# Side-chain replacements in an antibody Fv directed at a Dialister DUF739 protein

An aspartate in a loop was the most distinctive residue of the site on the target, a DUF739 family protein from Dialister. The starting antibody Fv met it with both a salt bridge and nonpolar packing. All structures and binding outcomes described here were predicted by computation, and none came from an assay.

Target sequence: MRGKERPKFKYDYLRGFIRENFETLANYASFLGISPSTLNDRLNGNTSFTQDDIYKTANFALDRKLTAAEVDLLFFNF

Starting Fv: VH: EVQLQQSGAELVRPGASVKLSCTASGFPLLYKEIHWVKQRPEQGLEWIGRIETNDGDTRYAPKFQDKATITADTSSNTAYLQLSSLTSEDTAVYYCTRTKNYGSYYLAYWGQGTTLTVSS VL: DIQMTQTTSSLSASLGDRVTISCRASQDISNKLNWYQQKPDGTVKLLIYYASKLQSGVPSRFSGSGSGTDYSLTISNLEQEDIATYFCQQSYSDTWTFGGGTKVEIK

Structure prediction before any mutation:
Amino acid sequence: MRGKERPKFKYDYLRGFIRENFETLANYASFLGISPSTLNDRLNGNTSFTQDDIYKTANFALDRKLTAAEVDLLFFNF
Amino acid sequence: EVQLQQSGAELVRPGASVKLSCTASGFPLLYKEIHWVKQRPEQGLEWIGRIETNDGDTRYAPKFQDKATITADTSSNTAYLQLSSLTSEDTAVYYCTRTKNYGSYYLAYWGQGTTLTVSS
Amino acid sequence: DIQMTQTTSSLSASLGDRVTISCRASQDISNKLNWYQQKPDGTVKLLIYYASKLQSGVPSRFSGSGSGTDYSLTISNLEQEDIATYFCQQSYSDTWTFGGGTKVEIK
């Protein structure tokens, strides 16, 4: 039964990325087009980040496209 | 390289309208804050307002609420400042600027400015 | 609107001098205070943000300090390229405002 649960990602690097590049969780939530409470649910692992969330971050959070290694670190870190 | 390239100098008559442009290069305009700043000859800088390019949300200084309209066209990577009912008080250099990141509270990138002369 | 006051509109200093430019806000702005440099050709760039944080690529001779209503920009070793007008700006309120500017000239 326990083997059915999705991997539970760690978002410590993403939280650092948000602080550095958006200053607040509220700003990042606004950037993604979601509520702050929805963002908290995702950061706490209660819900998953969507492909849209990851796409927006990878392509528009910085003035360059994130590398695959950076995306992995931010969203797929264990 | 992040650049904001502004349109050329304008000479216009009082009562007319003008639309100044600011084209982004080296970055997509979408999900950015574009601000506009006015500088009259031998005077200081005045903040006009800003646009959030993801949803078109705008904010203006009260002085410019009925004077300025800020828009953006993300497909052409260009932001615009429209000024209406021009008077000699509108003769100035107009800068487009961008915050460093979405939600940042400082203007990290500046265009070269566009000179507007309103002359009868 | 929050008024930003730079009482010194113009100053002259010698190369190598320490120059300090003052800026006062009409209310507490909680360090949401930025400094900009405008060269004589009109080019504007950010120097300092959040009162004291140095923008990338800005020489370390520039520093910012202050809190509450009183802020300052310091150039520790004035160079020829520092001939410019310096503006403070608050981003605390919904309406951003600039100080009147301080023009720095070499004697």

Binder residues carry the prefix H: (heavy chain) or L: (light chain), and target residues have none. Numbering is sequential along each chain and follows no antibody scheme. Each mutant was built on the running best and compared with it.

## 1. H:Y31E/H:S104W

H:Tyr31 in CDR-H1 rested against Phe31, Lys56 and Phe60, while H:Ser104 in CDR-H3 grazed Glu23. The mutant was far inferior to the starting design by the score and was discarded. It could not be placed reliably on the target. Glutamate probably suited the two phenylalanines poorly, although the bulky tryptophan may also have contributed.

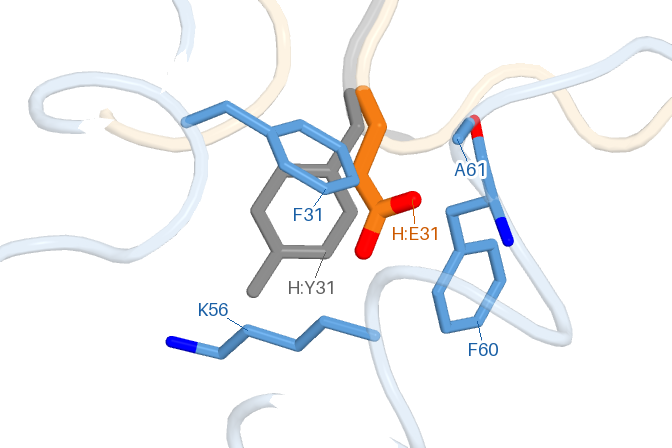
H:Y31E laid onto the earlier pose, with the old side chain in gray, the new one in orange, and target residues Phe31, Lys56, Phe60 and Ala61 in blue. Dashes in these pictures mark polar contacts in a single prediction; only those that persist from model to model count as bonds in the text.

## 2. H:Y31F/H:Y102N

H:Tyr31 lost its hydroxyl, and asparagine replaced H:Tyr102, a CDR-H3 residue that lay against Phe22, Ser30 and Phe31 and hydrogen-bonded to Ser30. By the score, this pair was inferior, and it was dropped. No dependable pose emerged. Loss of the ring at H:102 was the more drastic change and the likelier cause.

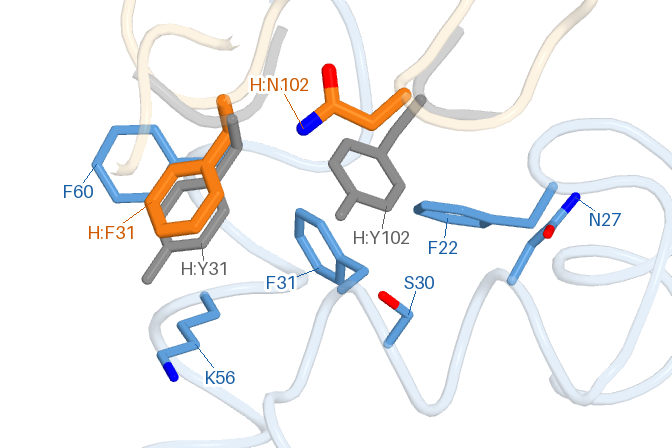
H:Y31F/H:Y102N with Phe22, Asn27, Ser30, Phe31, Lys56 and Phe60.

## 3. H:F27N/H:S104N

Asparagines replaced H:Phe27, which leaned on Asp63 from CDR-H1, and H:Ser104, at the edge of Glu23. The result was inferior by the score, so the starting design stayed. H:Asn27 touched Asp63 and hydrogen-bonded to its backbone, and H:Asn104 bonded to Glu23. H:Lys32 and H:Tyr109 also gained polar contacts. These gains did not explain the outcome, though they may have failed to repay the cost of stripping water from polar groups.

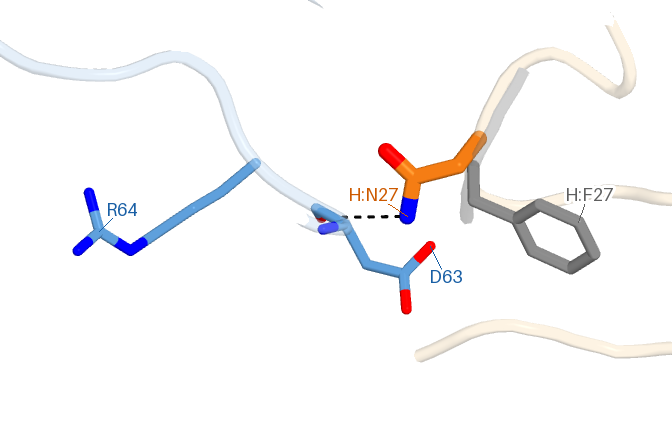
H:F27N beside Asp63 and Arg64.

## 4. H:E52M

H:Glu52 in CDR-H2 had no stable contact with the target. Methionine there proved superior by the score, and the mutant became the running best. The new side chain made no lasting contact either, so the interface offered no direct explanation.

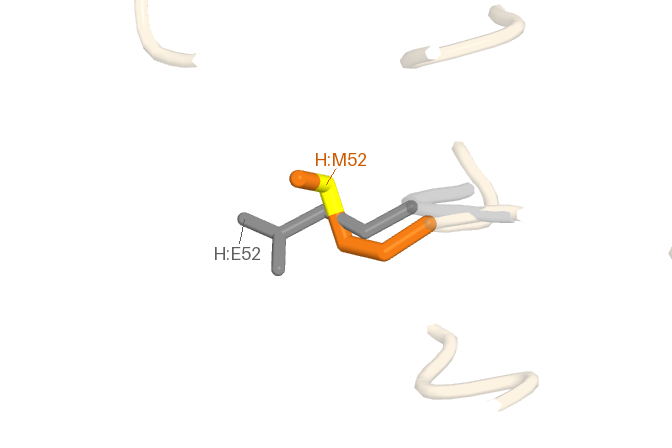
H:E52M, with no target residue near enough to draw.

## 5. H:R98Q

H:Arg98, at the base of CDR-H3, formed a salt bridge with Asp63. Its replacement by glutamine was far inferior by the score and was not kept. H:Gln98 did not engage the target, and a hydrogen bond that H:Ser104 made to Glu23 in the running best disappeared. H:Lys100 and H:Tyr109 picked up Asp63, and H:Lys32 reached the Leu62 backbone, but these contacts apparently could not substitute for the arginine's charge pairing.

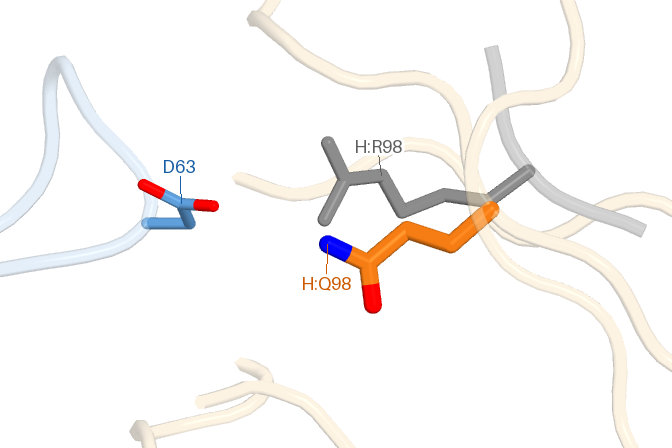
H:R98Q beside Asp63.

## 6. H:K32R/H:T99N

H:Lys32 in CDR-H1 only brushed Phe60, Leu62 and Asp63, and H:Thr99 in CDR-H3 had no persistent contact. This mutant was superior by the score, and both replacements were carried forward. H:Arg32 formed a salt bridge with Asp63 and hydrogen bonds to the backbone of Phe60 and Leu62. H:Asn99 stayed off the target, and the H:Ser104 bond to Glu23 was lost. The arginine, whose guanidinium can donate hydrogen bonds in several directions, plausibly helped, but it was not tested alone.

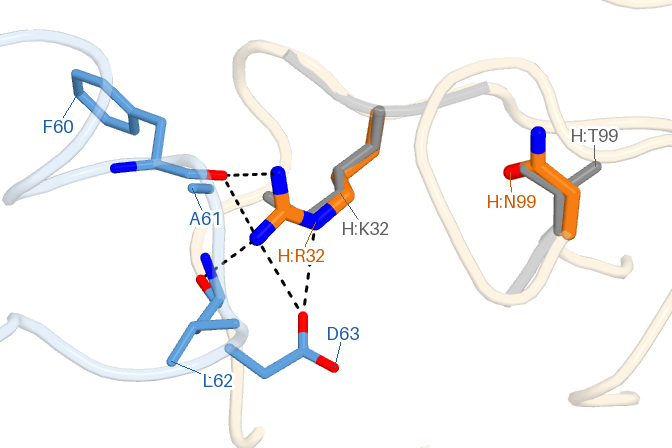
H:K32R/H:T99N with Phe60, Ala61, Leu62 and Asp63.

## 7. L:N31D

L:Asn31 in CDR-L1, which held no steady contact, became aspartate. The score was essentially unchanged, and the running best was retained. L:Asp31 likewise found no partner, which suggested that the target was indifferent to a negative charge here.

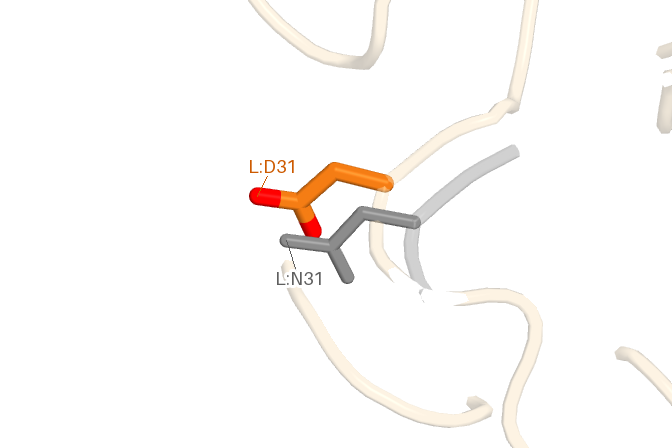
L:N31D, with no target residue within drawing range.

## 8. H:Y31F

H:Tyr31, lying against Phe31, Lys56 and Phe60, was changed to phenylalanine on its own. The mutant was level with the running best by the score, and tyrosine stayed. H:Phe31 touched the same residues, so the ring appeared to matter and the hydroxyl to be dispensable. This pointed to H:Y102N as the liability in mutant 2, although the background differed.

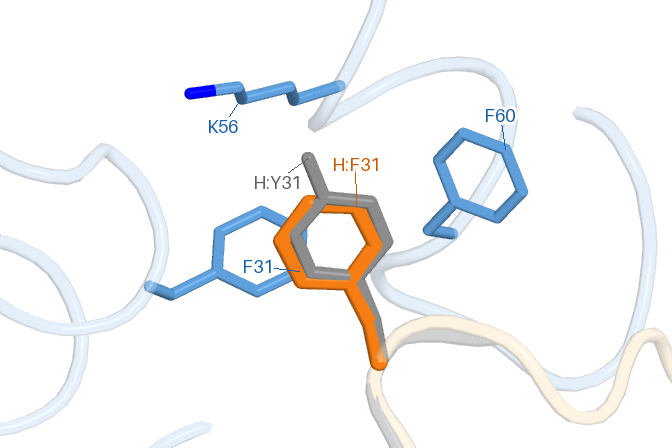
H:Y31F against Phe31, Lys56 and Phe60.

## 9. H:F27Y/H:Y102N

H:Phe27 sat on Asp63, while H:Tyr102 now covered Phe22, Asn27, Ser30 and Phe31 and kept its bond to Ser30. Replacing both gave a design far inferior by the score, which was set aside. The pose shifted: H:Tyr27 bonded to the backbone of Asn59, Arg64 and Lys65, and H:Asn102 retained only Phe31. H:Asn101 gained contacts, but H:Pro28 left Phe60 and H:Tyr31 left Phe31. Either replacement could have driven the shift, and the lost aromatic packing probably outweighed the new bonds.

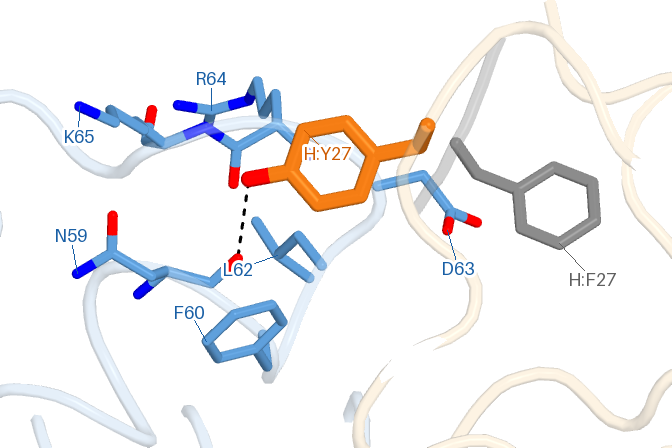
H:F27Y among Asn59, Phe60, Leu62, Asp63, Arg64 and Lys65.

## 10. H:L30P/H:R98Y

Proline replaced H:Leu30, which contacted Phe60 from CDR-H1, and tyrosine replaced H:Arg98, a partner of Asp63. Far inferior by the score, the mutant was rejected. Its position on the target was uncertain. Removal of the positive charge echoed mutant 5, and proline may additionally have distorted CDR-H1.

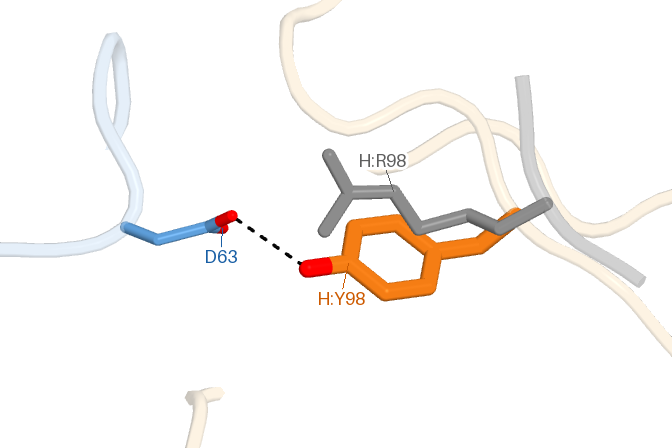
H:R98Y beside Asp63.

## 11. H:G103N

H:Gly103 in CDR-H3 made only glancing contact with Asn27. With asparagine in its place, the design was far inferior by the score, and glycine was kept. H:Asn103 pressed against Asn27 and hydrogen-bonded to it, so contacts alone did not account for the drop. The loop may have needed a backbone conformation that glycine adopts more easily.

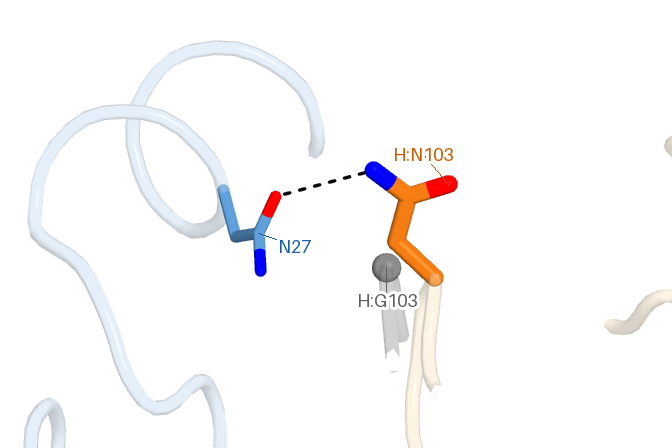
H:G103N next to Asn27.

## 12. H:N54H

Histidine replaced H:Asn54, a CDR-H2 residue without a regular target partner. The two designs were comparable by the score, and the replacement was not adopted. H:His54 formed no stable contact, consistent with a position outside the working interface.

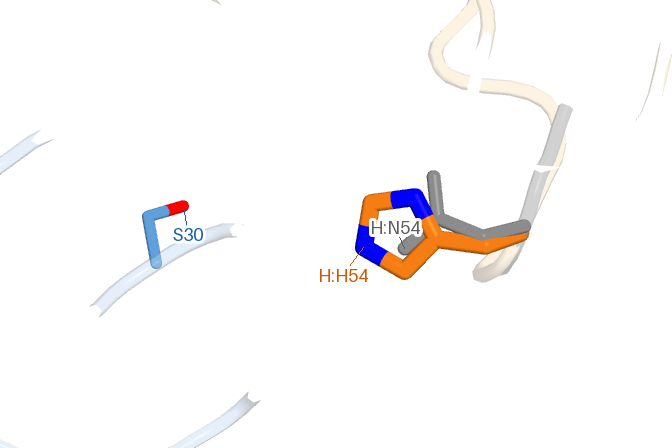
H:N54H with Ser30.

## 13. H:P28F/H:N101V

H:Pro28 in CDR-H1 lay on Phe60, and H:Asn101 in CDR-H3 lay on Asn21. The double replacement came out far inferior by the score and went no further. H:Phe28 still met Phe60, and H:Val101 touched Asn21 and Glu23, so the contacts gave no clear cause. Losing proline's rigidity or placing a nonpolar side chain among polar neighbours could each have been costly.

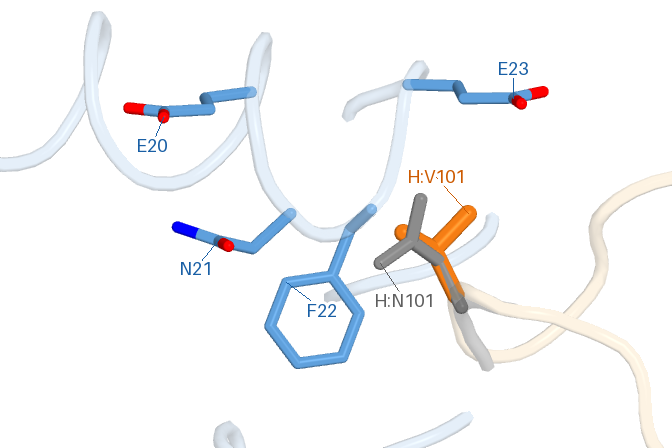
H:N101V with Glu20, Asn21, Phe22 and Glu23.

## 14. H:Y105R/L:I29V

Neither H:Tyr105 in CDR-H3 nor L:Ile29 in CDR-L1 contacted the target consistently. By the score the mutant was superior, and it took over as the running best. The new residues also stayed clear of the target, but H:Ser104 regained its hydrogen bond to Glu23. A change in loop shape or a longer-range attraction to acidic residues was possible, and neither replacement could be credited separately.

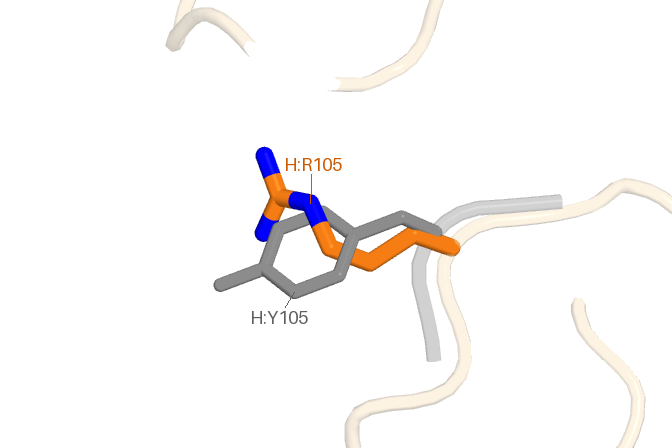
H:Y105R, with no target residue close enough to show.

## 15. H:Y102V

Valine replaced H:Tyr102, which spanned Phe22, Asn27, Ser30 and Phe31. The mutant was inferior by the score, and tyrosine remained. H:Val102 scarcely reached those residues and could not bond to Ser30. H:Asn101 moved its packing from Asn21 to Phe22 and bonded to the backbone of Asn21 and Ala61. Together with mutants 2 and 9, this suggested that a small side chain, polar or not, could not cover this patch.

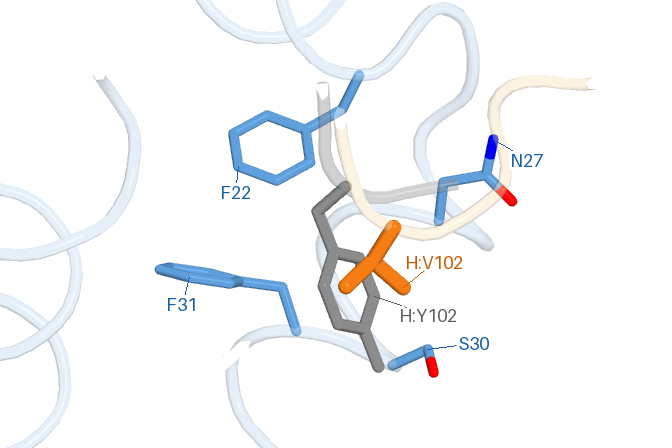
H:Y102V facing Phe22, Asn27, Ser30 and Phe31.

## 16. H:L30G/L:Y50F

H:Leu30 rested on Phe60, and L:Tyr50 in CDR-L2 both touched Glu23 and hydrogen-bonded to it. Trimming the two side chains left the design far inferior by the score, and it was discarded. H:Gly30 hardly met Phe60, and L:Phe50 lost hold of Glu23. A hydrophobic contact and a polar one were weakened together, so their shares of the loss were unresolved.

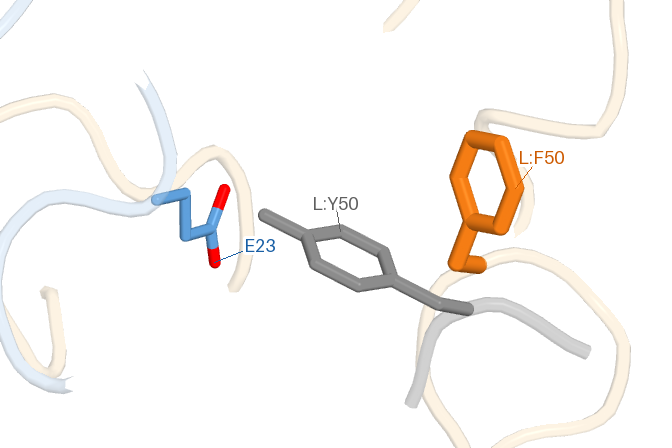
L:Y50F beside Glu23.

## 17. H:R32Q/H:Y109R

H:Arg32 held Asp63 and the backbone of Phe60 and Leu62, whereas H:Tyr109 in CDR-H3 only skimmed Asp63. This combination was far inferior by the score and left the running best in place. H:Gln32 kept just a marginal contact with Asp63, H:Arg109 found no partner, and H:Tyr102 came away from Asn27. Positive charge seemed useful to the Asp63 loop only where it could reach it, although losing H:Tyr109 may also have mattered.

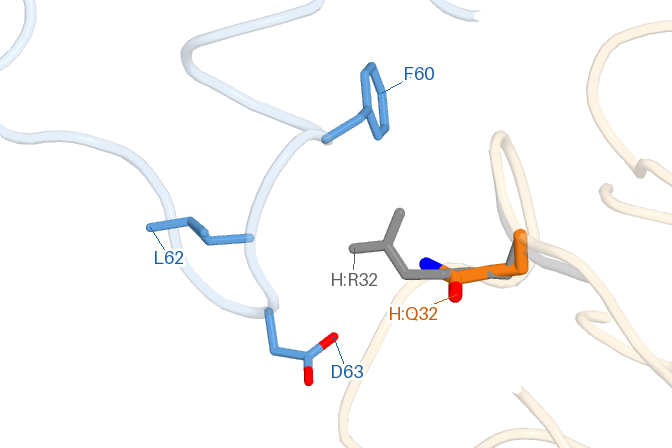
H:R32Q with Phe60, Leu62 and Asp63.

## 18. H:F27H

H:Phe27, whose ring lay against Asp63, became histidine. The mutant was superior by the score and was adopted. H:His27 preserved that packing and added hydrogen bonds to the backbone of Asn59 and Leu62. H:Lys100 gained a salt bridge with Asp63, and H:Arg32 and H:Asn101 bonded to the backbone of Ala61 and Asn21, respectively, while H:Ser104 released Glu23. Histidine probably fitted because it combined a compact ring with polar atoms. Asparagine lacked the ring and tyrosine was longer, but both had been tested only alongside another replacement.

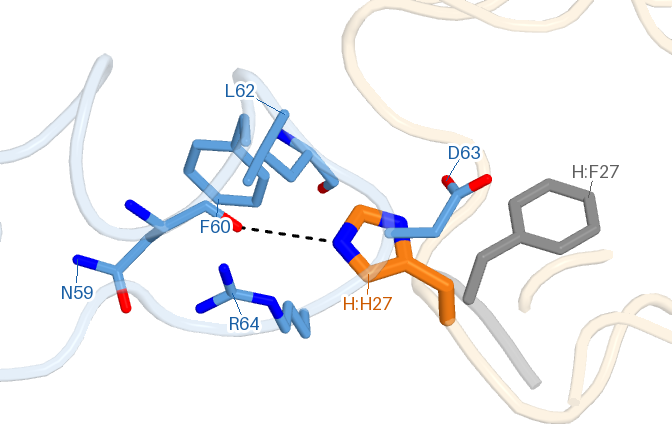
H:F27H among Asn59, Phe60, Leu62, Asp63 and Arg64.

## The final design

The best design overall was mutant 18, which carried H:F27H/H:K32R/H:E52M/H:T99N/H:Y105R/L:I29V. It was far superior to the starting Fv by the score, and its interface was predicted with confidence.

Final Fv: VH: EVQLQQSGAELVRPGASVKLSCTASGHPLLYREIHWVKQRPEQGLEWIGRIMTNDGDTRYAPKFQDKATITADTSSNTAYLQLSSLTSEDTAVYYCTRNKNYGSRYLAYWGQGTTLTVSS VL: DIQMTQTTSSLSASLGDRVTISCRASQDVSNKLNWYQQKPDGTVKLLIYYASKLQSGVPSRFSGSGSGTDYSLTISNLEQEDIATYFCQQSYSDTWTFGGGTKVEIK

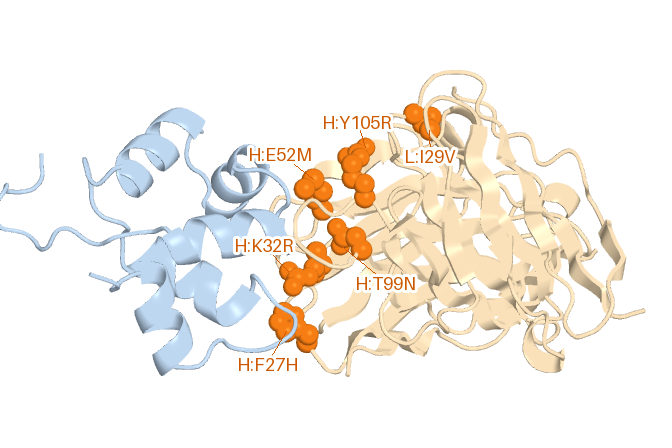
The whole final complex, with the target in pale blue, the binder in pale orange, and side chains that differ from the start as orange spheres.

## What the target wants from a binder

Around Asp63, the predictions favored well-placed positive charges and hydrogen-bond donors. Arginines at H:32 and H:98 paired with the carboxylate, supported by H:Lys100 and H:Tyr109, while H:Arg32 and a histidine at H:27 engaged the nearby backbone.

Over Phe22, Phe31 and Phe60, they favored rings and nonpolar bulk: tyrosine at H:102, tyrosine or phenylalanine at H:31, and the original H:Pro28 and H:Leu30. On the polar side of the site, the preferred designs kept H:Gly103 near Asn27, H:Asn101 on Asn21 and L:Tyr50 on Glu23. The evidence for H:28, H:30, H:32, H:101 and L:50 came only from paired replacements. Positions without direct contact tolerated change and sometimes improved predicted binding, for unclear reasons.

The predictions argued against removing either arginine at Asp63, shrinking H:Tyr102 or putting asparagine in place of H:Gly103. They also disfavored giving up an aromatic ring for a small polar side chain, even when new hydrogen bonds appeared.